# Changing a minibinder against an XRE family regulator

The starting design is a helical minibinder of 94 residues with no well-defined position on its target, a bacterial XRE family transcriptional regulator. Every structure, gain and loss described here is a computational estimate, not a measurement.

Target: MSRPRIPVDTAKARALGETLREFRKELGLSQEEYAFRCGLDRTYVSGVERGVRNPTFQVICRFAATLDVNLESFFRQVDSRLDS

Starting design: SMSEKELLENYIKFVERLIKYYEEEGGPGLEGAKANKERAEKALEEGLSPKDIVNAEAFLKAVKVALPKEEMTEERRELIEKMIERLEELLEEQ

Predicted complex (target, then binder):
Amino acid sequence: MSRPRIPVDTAKARALGETLREFRKELGLSQEEYAFRCGLDRTYVSGVERGVRNPTFQVICRFAATLDVNLESFFRQVDSRLDS
Amino acid sequence: SMSEKELLENYIKFVERLIKYYEEEGGPGLEGAKANKERAEKALEEGLSPKDIVNAEAFLKAVKVALPKEEMTEERRELIEKMIERLEELLEEQ
């Protein structure tokens, strides 16, 4: 059973979540449809998009794979939201 | 190449292994894996819809990049690749 260990860095978590949400919306997918494709729980995906969960690298790989984007492109978008 | 029945049976067996892994190790994918298994079991009875094919392909691609190397043996990776290839063929038939 997983548990929180450290506070989520809201700026990075928010940038990652906004990036995920925008890519998902570009594909026209609901959170439920997207979670199903990722094999992840919808509530978990919702938490990541809202910036209240800090996903592991393996989960991020699942996000990028289901969005049909490579990790470089995904994190470039995350960085763009941090540099503003 | 792999029949639709064989594809679904291999898919279900793989997802069952993944469910076992999540039950032992934890993580945010147990519900998703169970939903994937249930959908595949219904497809075995009712036939694969185009949406089922798209979703199964996406799931396999996600799992292929996400699992640790120790869980992704060469044999398992090859089976996943064959299933993805078969799903892509089915999409072209639609």

Each round alters the current lead, initially the starting design, and is compared with it. Residues belong to the binder unless marked as the target's.

## Round 1: aspartate in place of Asn36

Q: What does a negative charge do in helix 2?

A: The calculation disfavors it. Neither version docks reliably, so no contact explains the result.

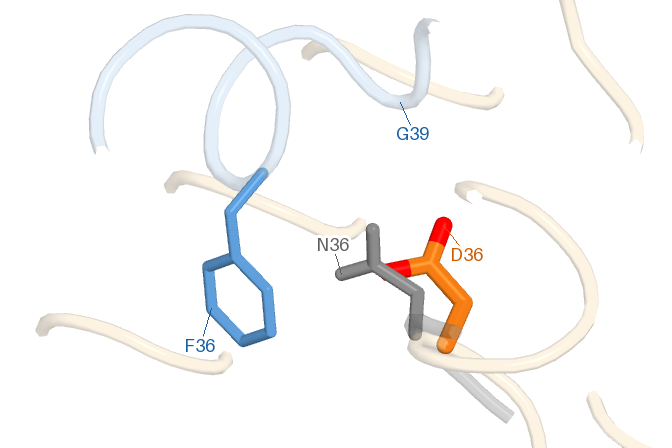
Aspartate (orange) in place of Asn36 (gray), with target Phe36 and Gly39 (blue). Throughout, dashed lines are the polar contacts of just the one model drawn; a bond that most other predictions lack is treated as absent in the text.

## Round 2: glutamine in place of Tyr22, arginine in place of Asn55

Q: How do these changes in helices 1 and 3 fare together?

A: The pair scores below the starting design. Placement remains uncertain, and neither change can be blamed individually.

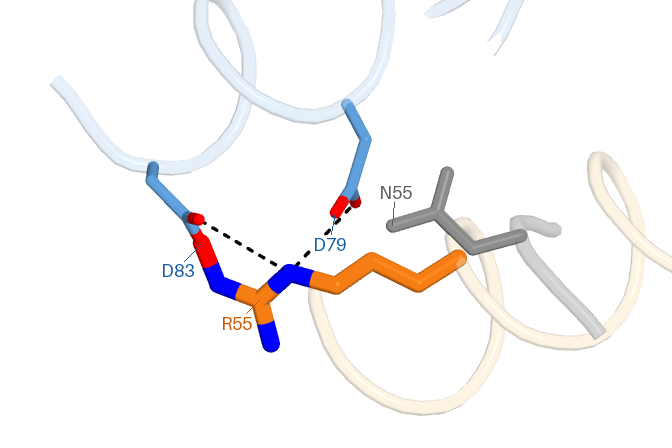
Arginine in place of Asn55, with target Asp79 and Asp83 and the old binder overlaid on the new pose.

## Round 3: tyrosine in place of Phe59

Q: What follows from adding a hydroxyl to this helix 3 ring?

A: The result is a poorer predicted binder. With no dependable pose before or after, the cause is unclear.

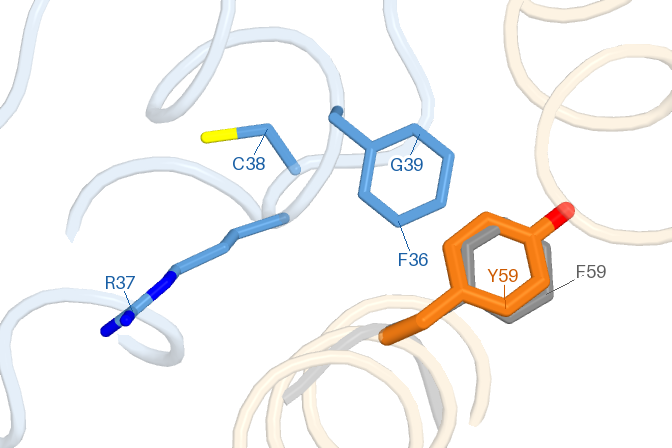
Tyrosine in place of Phe59, with target Phe36, Arg37, Cys38 and Gly39.

## Round 4: alanine in place of Val15, lysine in place of Glu88

Q: What about a smaller side chain in helix 1 and a charge reversal in helix 4?

A: The calculation strongly favors the pair, which becomes the current lead. The binder now takes a defined position, although neither residue steadily touches the target. The effect may be indirect, perhaps through helix packing, and cannot be assigned to either change alone.

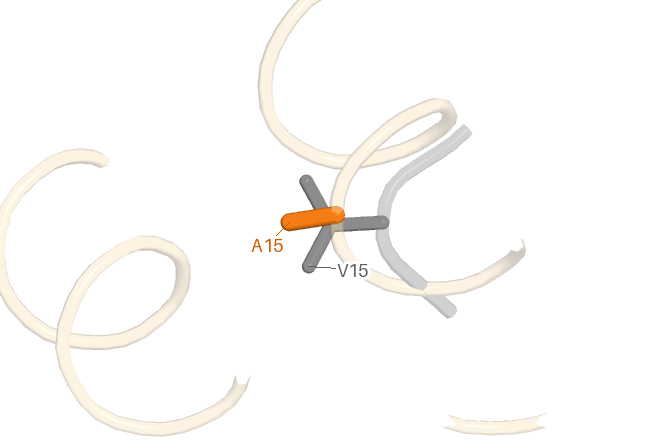
Alanine in place of Val15, with no target residue near enough to draw.

## Round 5: arginine in place of Ala66

Q: How does a long, positive side chain fare here in helix 3?

A: It scores far below the current lead. Ala66 hydrogen-bonds through its backbone to target Gln58, whereas the arginine variant has no reliable pose. Crowding is a plausible cause.

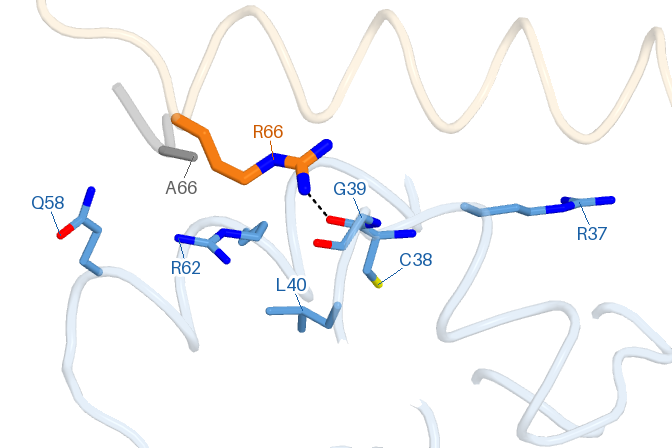
Arginine in place of Ala66, with target residues including Leu40, Gln58 and Arg62.

## Round 6: glutamate in place of Ala66

Q: And a negative side chain at the same position?

A: This too is strongly disfavored. The defined pose, with its backbone bond to target Gln58, is again lost. Since both charges fare badly, the position probably needs something small and neutral.

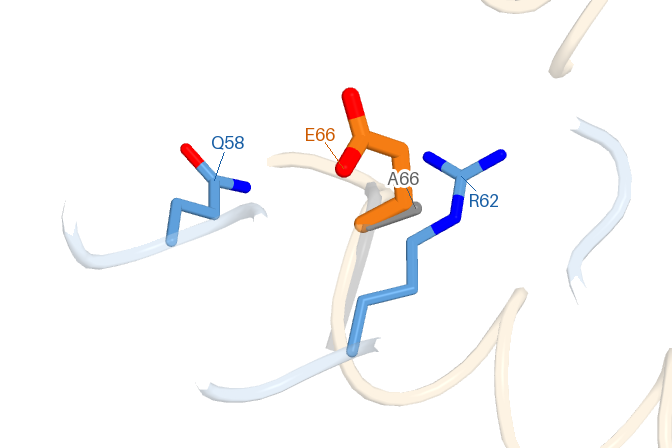
Glutamate in place of Ala66, with target Gln58 and Arg62.

## Round 7: leucine in place of Ala35

Q: What does extra nonpolar bulk do in helix 2?

A: It makes a poorer predicted binder. Both residues rest against target Phe36, so alanine may already fill the room beside that ring.

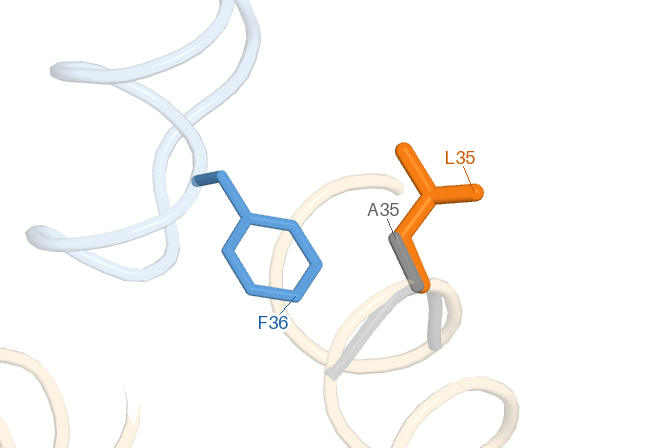
Leucine in place of Ala35, with target Phe36.

## Round 8: tryptophan in place of Phe59

Q: How is a larger aromatic group received in helix 3?

A: The calculation heavily disfavors it. Phe59 shares a backbone-to-backbone hydrogen bond with target Arg37 and lies against target Gly39; with tryptophan, docking becomes uncertain. Glycine allows a close approach, which a larger ring may obstruct.

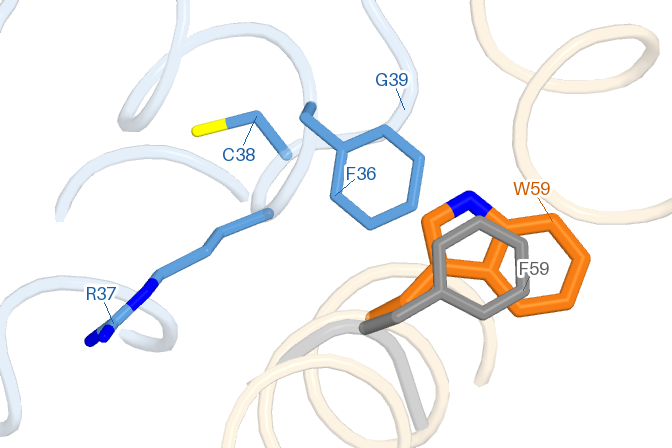
Tryptophan in place of Phe59, with target Phe36 through Gly39.

## Round 9: tyrosine in place of Phe59

Q: How does the change from round 3 fare in the current lead?

A: It gives a much poorer predicted binder. Phenylalanine's contacts with target Arg37 and Gly39 give way to an unsettled pose. The hydroxyl may lack room, or be costly to bury without a partner.

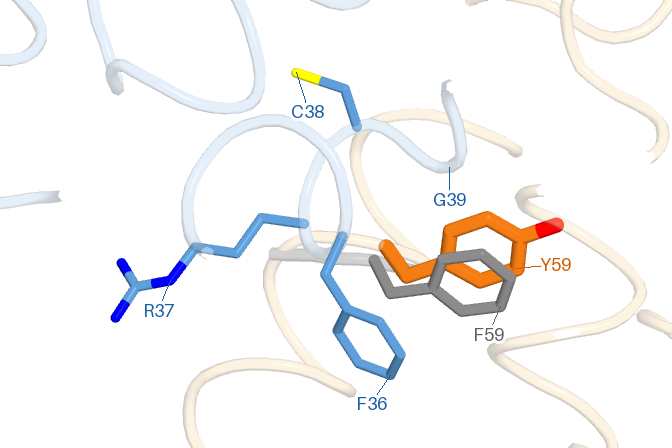
Tyrosine in place of Phe59, with target Phe36 through Gly39.

## Round 10: tyrosine in place of Phe59, alanine in place of Val65

Q: What if that tyrosine comes with a smaller residue further along helix 3?

A: The combination scores far below the current lead. Val65 hydrogen-bonds through its backbone to target Gln58 and presses against target Cys61 and Arg62; the variant cannot be placed reliably. Tyrosine alone already unsettles the pose, so alanine's own effect is unknown.

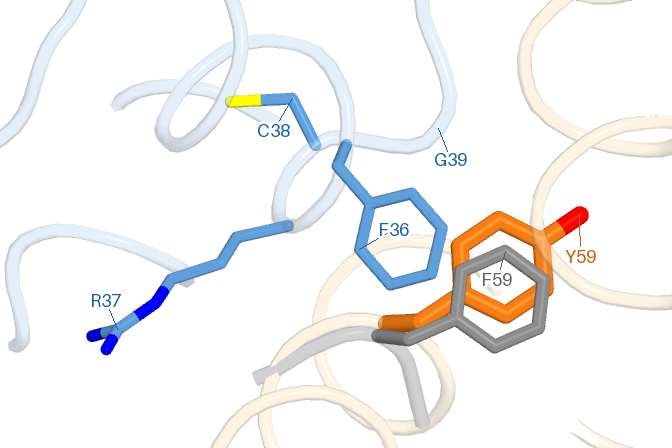
Tyrosine in place of Phe59, with target Phe36, Arg37, Cys38 and Gly39.

## Round 11: phenylalanine in place of Tyr22

Q: What happens when this helix 1 ring sheds its hydroxyl?

A: The change is disfavored by the calculation. A hydrogen bond to target Arg62 becomes a glancing contact. Elsewhere, Pro28 gains packing against target Leu40, but backbone hydrogen bonds from Pro28 to target Asp41 and from Val65 to target Gln58 disappear. Those indirect losses may explain the decline.

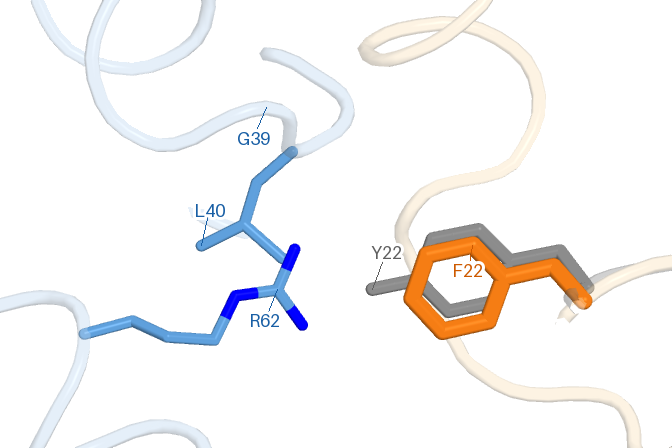
Phenylalanine in place of Tyr22, with target Gly39, Leu40 and Arg62.

## Round 12: aspartate in place of Asn36

Q: How does the change from round 1 behave in a docked binder?

A: It scores far below the current lead. Asn36 lies against target Phe36 and hydrogen-bonds to its backbone; aspartate leaves the placement uncertain. Losing the amide's hydrogen-bond donor, or adding a charge there, could be responsible.

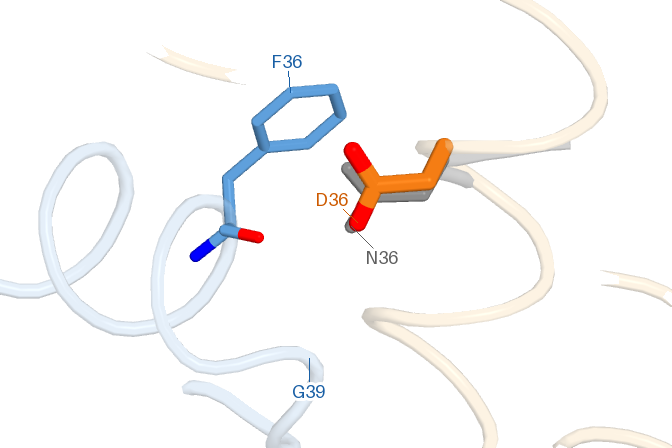
Aspartate in place of Asn36, overlaid on the earlier design's pose, with target Phe36 and Gly39.

## Round 13: arginine in place of Gly32, glycine in place of Ala58

Q: What comes of adding a side chain in helix 2 and removing one in helix 3?

A: A much poorer predicted binder results. Gly32's backbone hydrogen-bonds to target Asp41 and Ala58 sits against target Arg37, but the variant finds no clear position. Arginine may crowd the interface, or glycine may loosen its helix; this round cannot separate them.

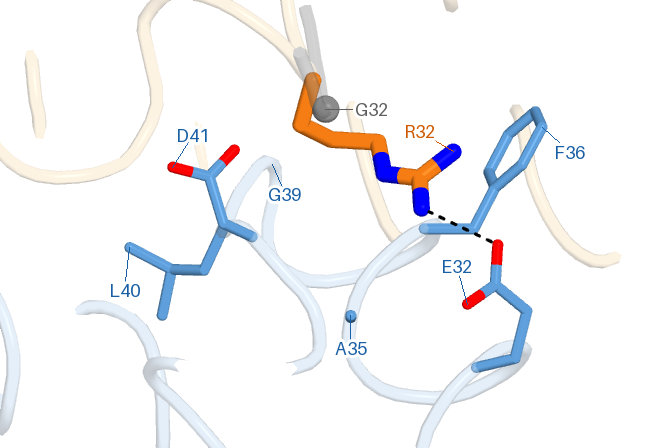
Arginine in place of Gly32, with target residues including Phe36, Leu40 and Asp41.

## Round 14: arginine in place of Leu30, tyrosine in place of Arg39

Q: How do these helix 2 changes fare together?

A: The calculation disfavors them. Position 30 still only grazes target Asp41, and position 39 still leans on target Phe36, so the contacts offer no explanation.

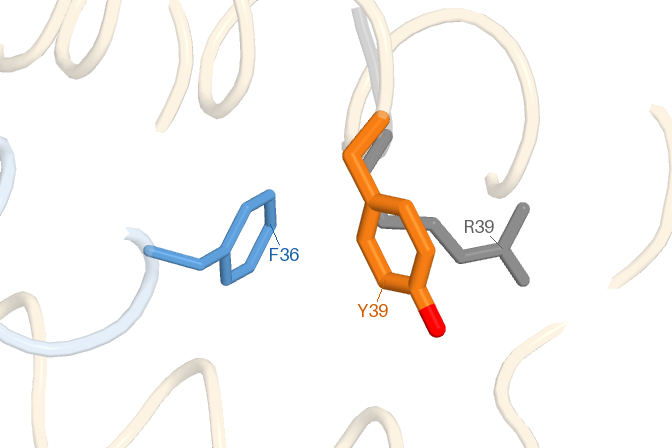
Tyrosine in place of Arg39, with target Phe36.

## Round 15: isoleucine in place of Val65

Q: What does one more carbon do at this helix 3 position?

A: It scores above the current lead and is carried forward. Isoleucine keeps the backbone bond to target Gln58 and the packing against target Cys61 and Arg62, and now also rests on that glutamine. Elsewhere, Pro28 meets target Leu40 and Ala58 meets target Thr66, suggesting a snugger fit.

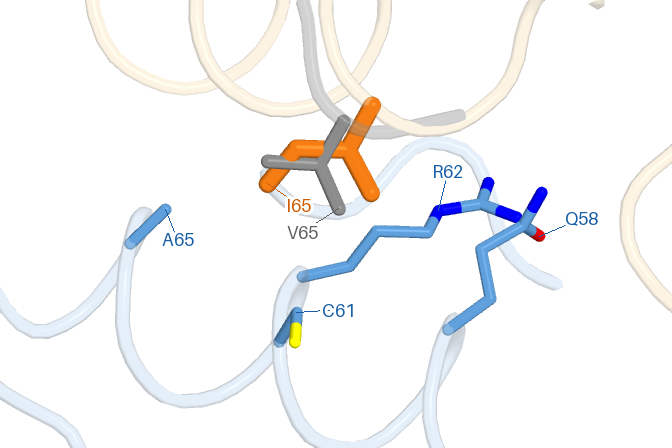
Isoleucine in place of Val65, with target Gln58, Cys61, Arg62 and Ala65.

## Round 16: leucine in place of Ile65

Q: What if the same atoms branch differently?

A: Leucine is strongly disfavored. It retains the backbone bond and the contacts with target Cys61 and Arg62, but loses the packing against target Gln58. Branching near the backbone, shared by valine and isoleucine, may fit better, though this modest contact difference hardly explains so large a drop.

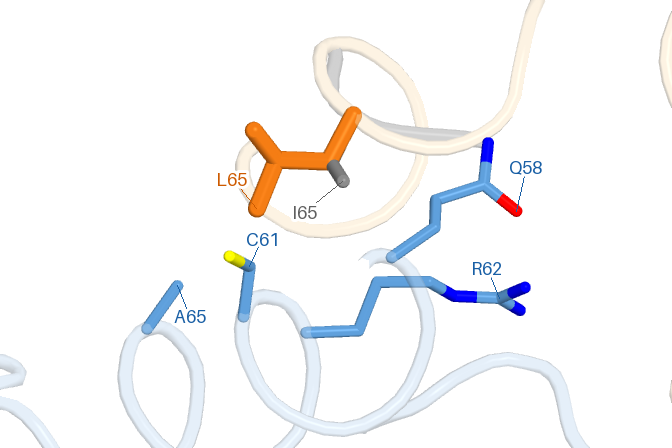
Leucine in place of Ile65, with target Gln58, Cys61, Arg62 and Ala65.

## Round 17: histidine in place of Tyr22

Q: How does a smaller, polar ring fare in helix 1?

A: It yields a better predicted binder, which becomes the current lead. Like phenylalanine, histidine gives up the hydrogen bond and merely brushes target Arg62, so that bond appears dispensable. No contacts are lost elsewhere this time, but the gain itself is unexplained.

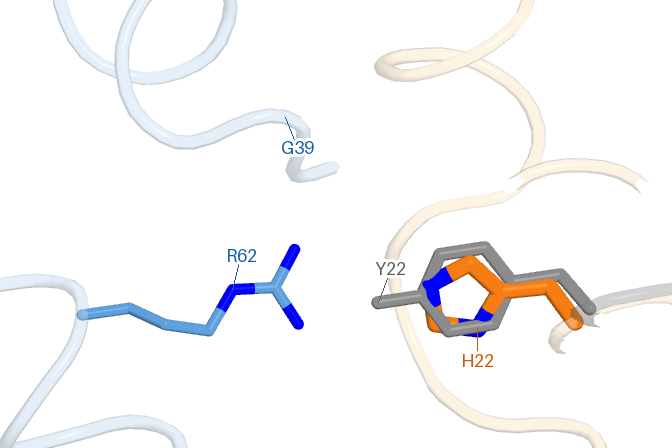
Histidine in place of Tyr22, with target Gly39 and Arg62.

## Round 18: lysine in place of Gly29

Q: What does a long, charged side chain do in the loop before helix 2?

A: It scores far below the current lead. Gly29 lightly touches target Gly39, Leu40 and Asp41, whereas lysine leaves no dependable pose. The loop may need glycine's small size or backbone freedom.

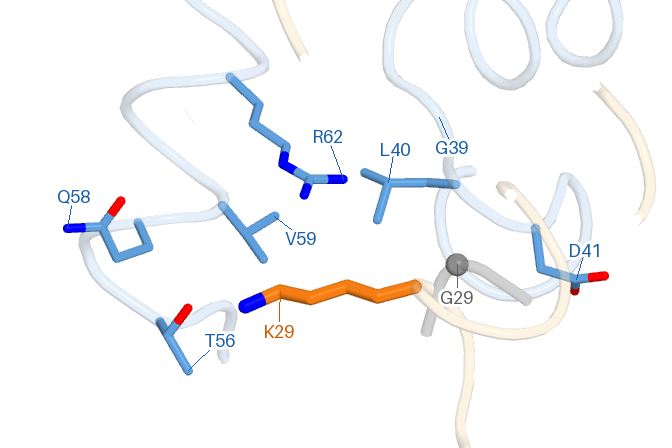
Lysine in place of Gly29, with target residues including Gly39, Leu40 and Asp41.

## The final design

The best design overall comes from round 17. It carries Ala15, His22, Ile65 and Lys88, scores far above the start and has a confidently predicted interface.

Final sequence: SMSEKELLENYIKFAERLIKYHEEEGGPGLEGAKANKERAEKALEEGLSPKDIVNAEAFLKAVKIALPKEEMTEERRELIEKMIERLKELLEEQ

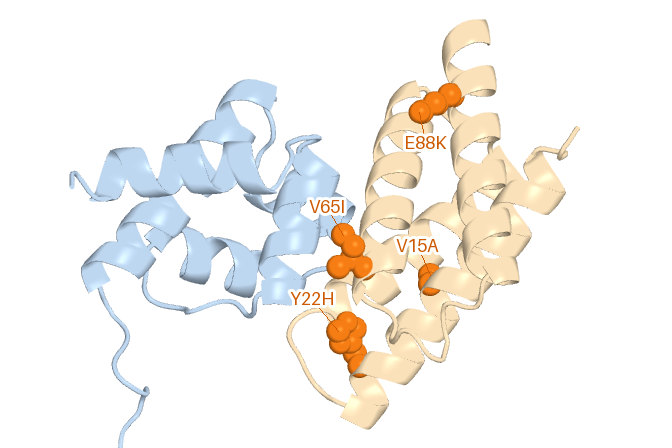
The final complex, with the target pale blue, the binder pale orange and side chains that differ from the start as orange spheres.

## What this target wants from a binder

The predictions favor a close approach by the loop and helix 2. The backbones of Pro28, Glu31 and Gly32 hydrogen-bond to target Asp41, despite Glu31's like charge, and Pro28 rests on target Tyr44. Small Ala35, the Asn36 amide and long Arg39 gather around target Phe36.

Along helix 3, they favor closely fitted nonpolar side chains: Ala58 against target Arg37 and Thr66, Phe59 over target Gly39, Ala62 against target Cys38, Ile65 against target Gln58, Cys61 and Arg62, and Ala66 against that same arginine. Asn55 hydrogen-bonds to target Arg37, while Lys51 and Lys61 form salt bridges with target Glu33 and Asp68 respectively, though neither lysine is tested. Histidine at 22 is also favored, as is the Ala15 and Lys88 pair away from the interface.

The predictions disfavor long, charged residues at binder positions 29 and 66, aspartate at 36, leucine at 35 or 65, phenylalanine at 22, and tyrosine or tryptophan at 59.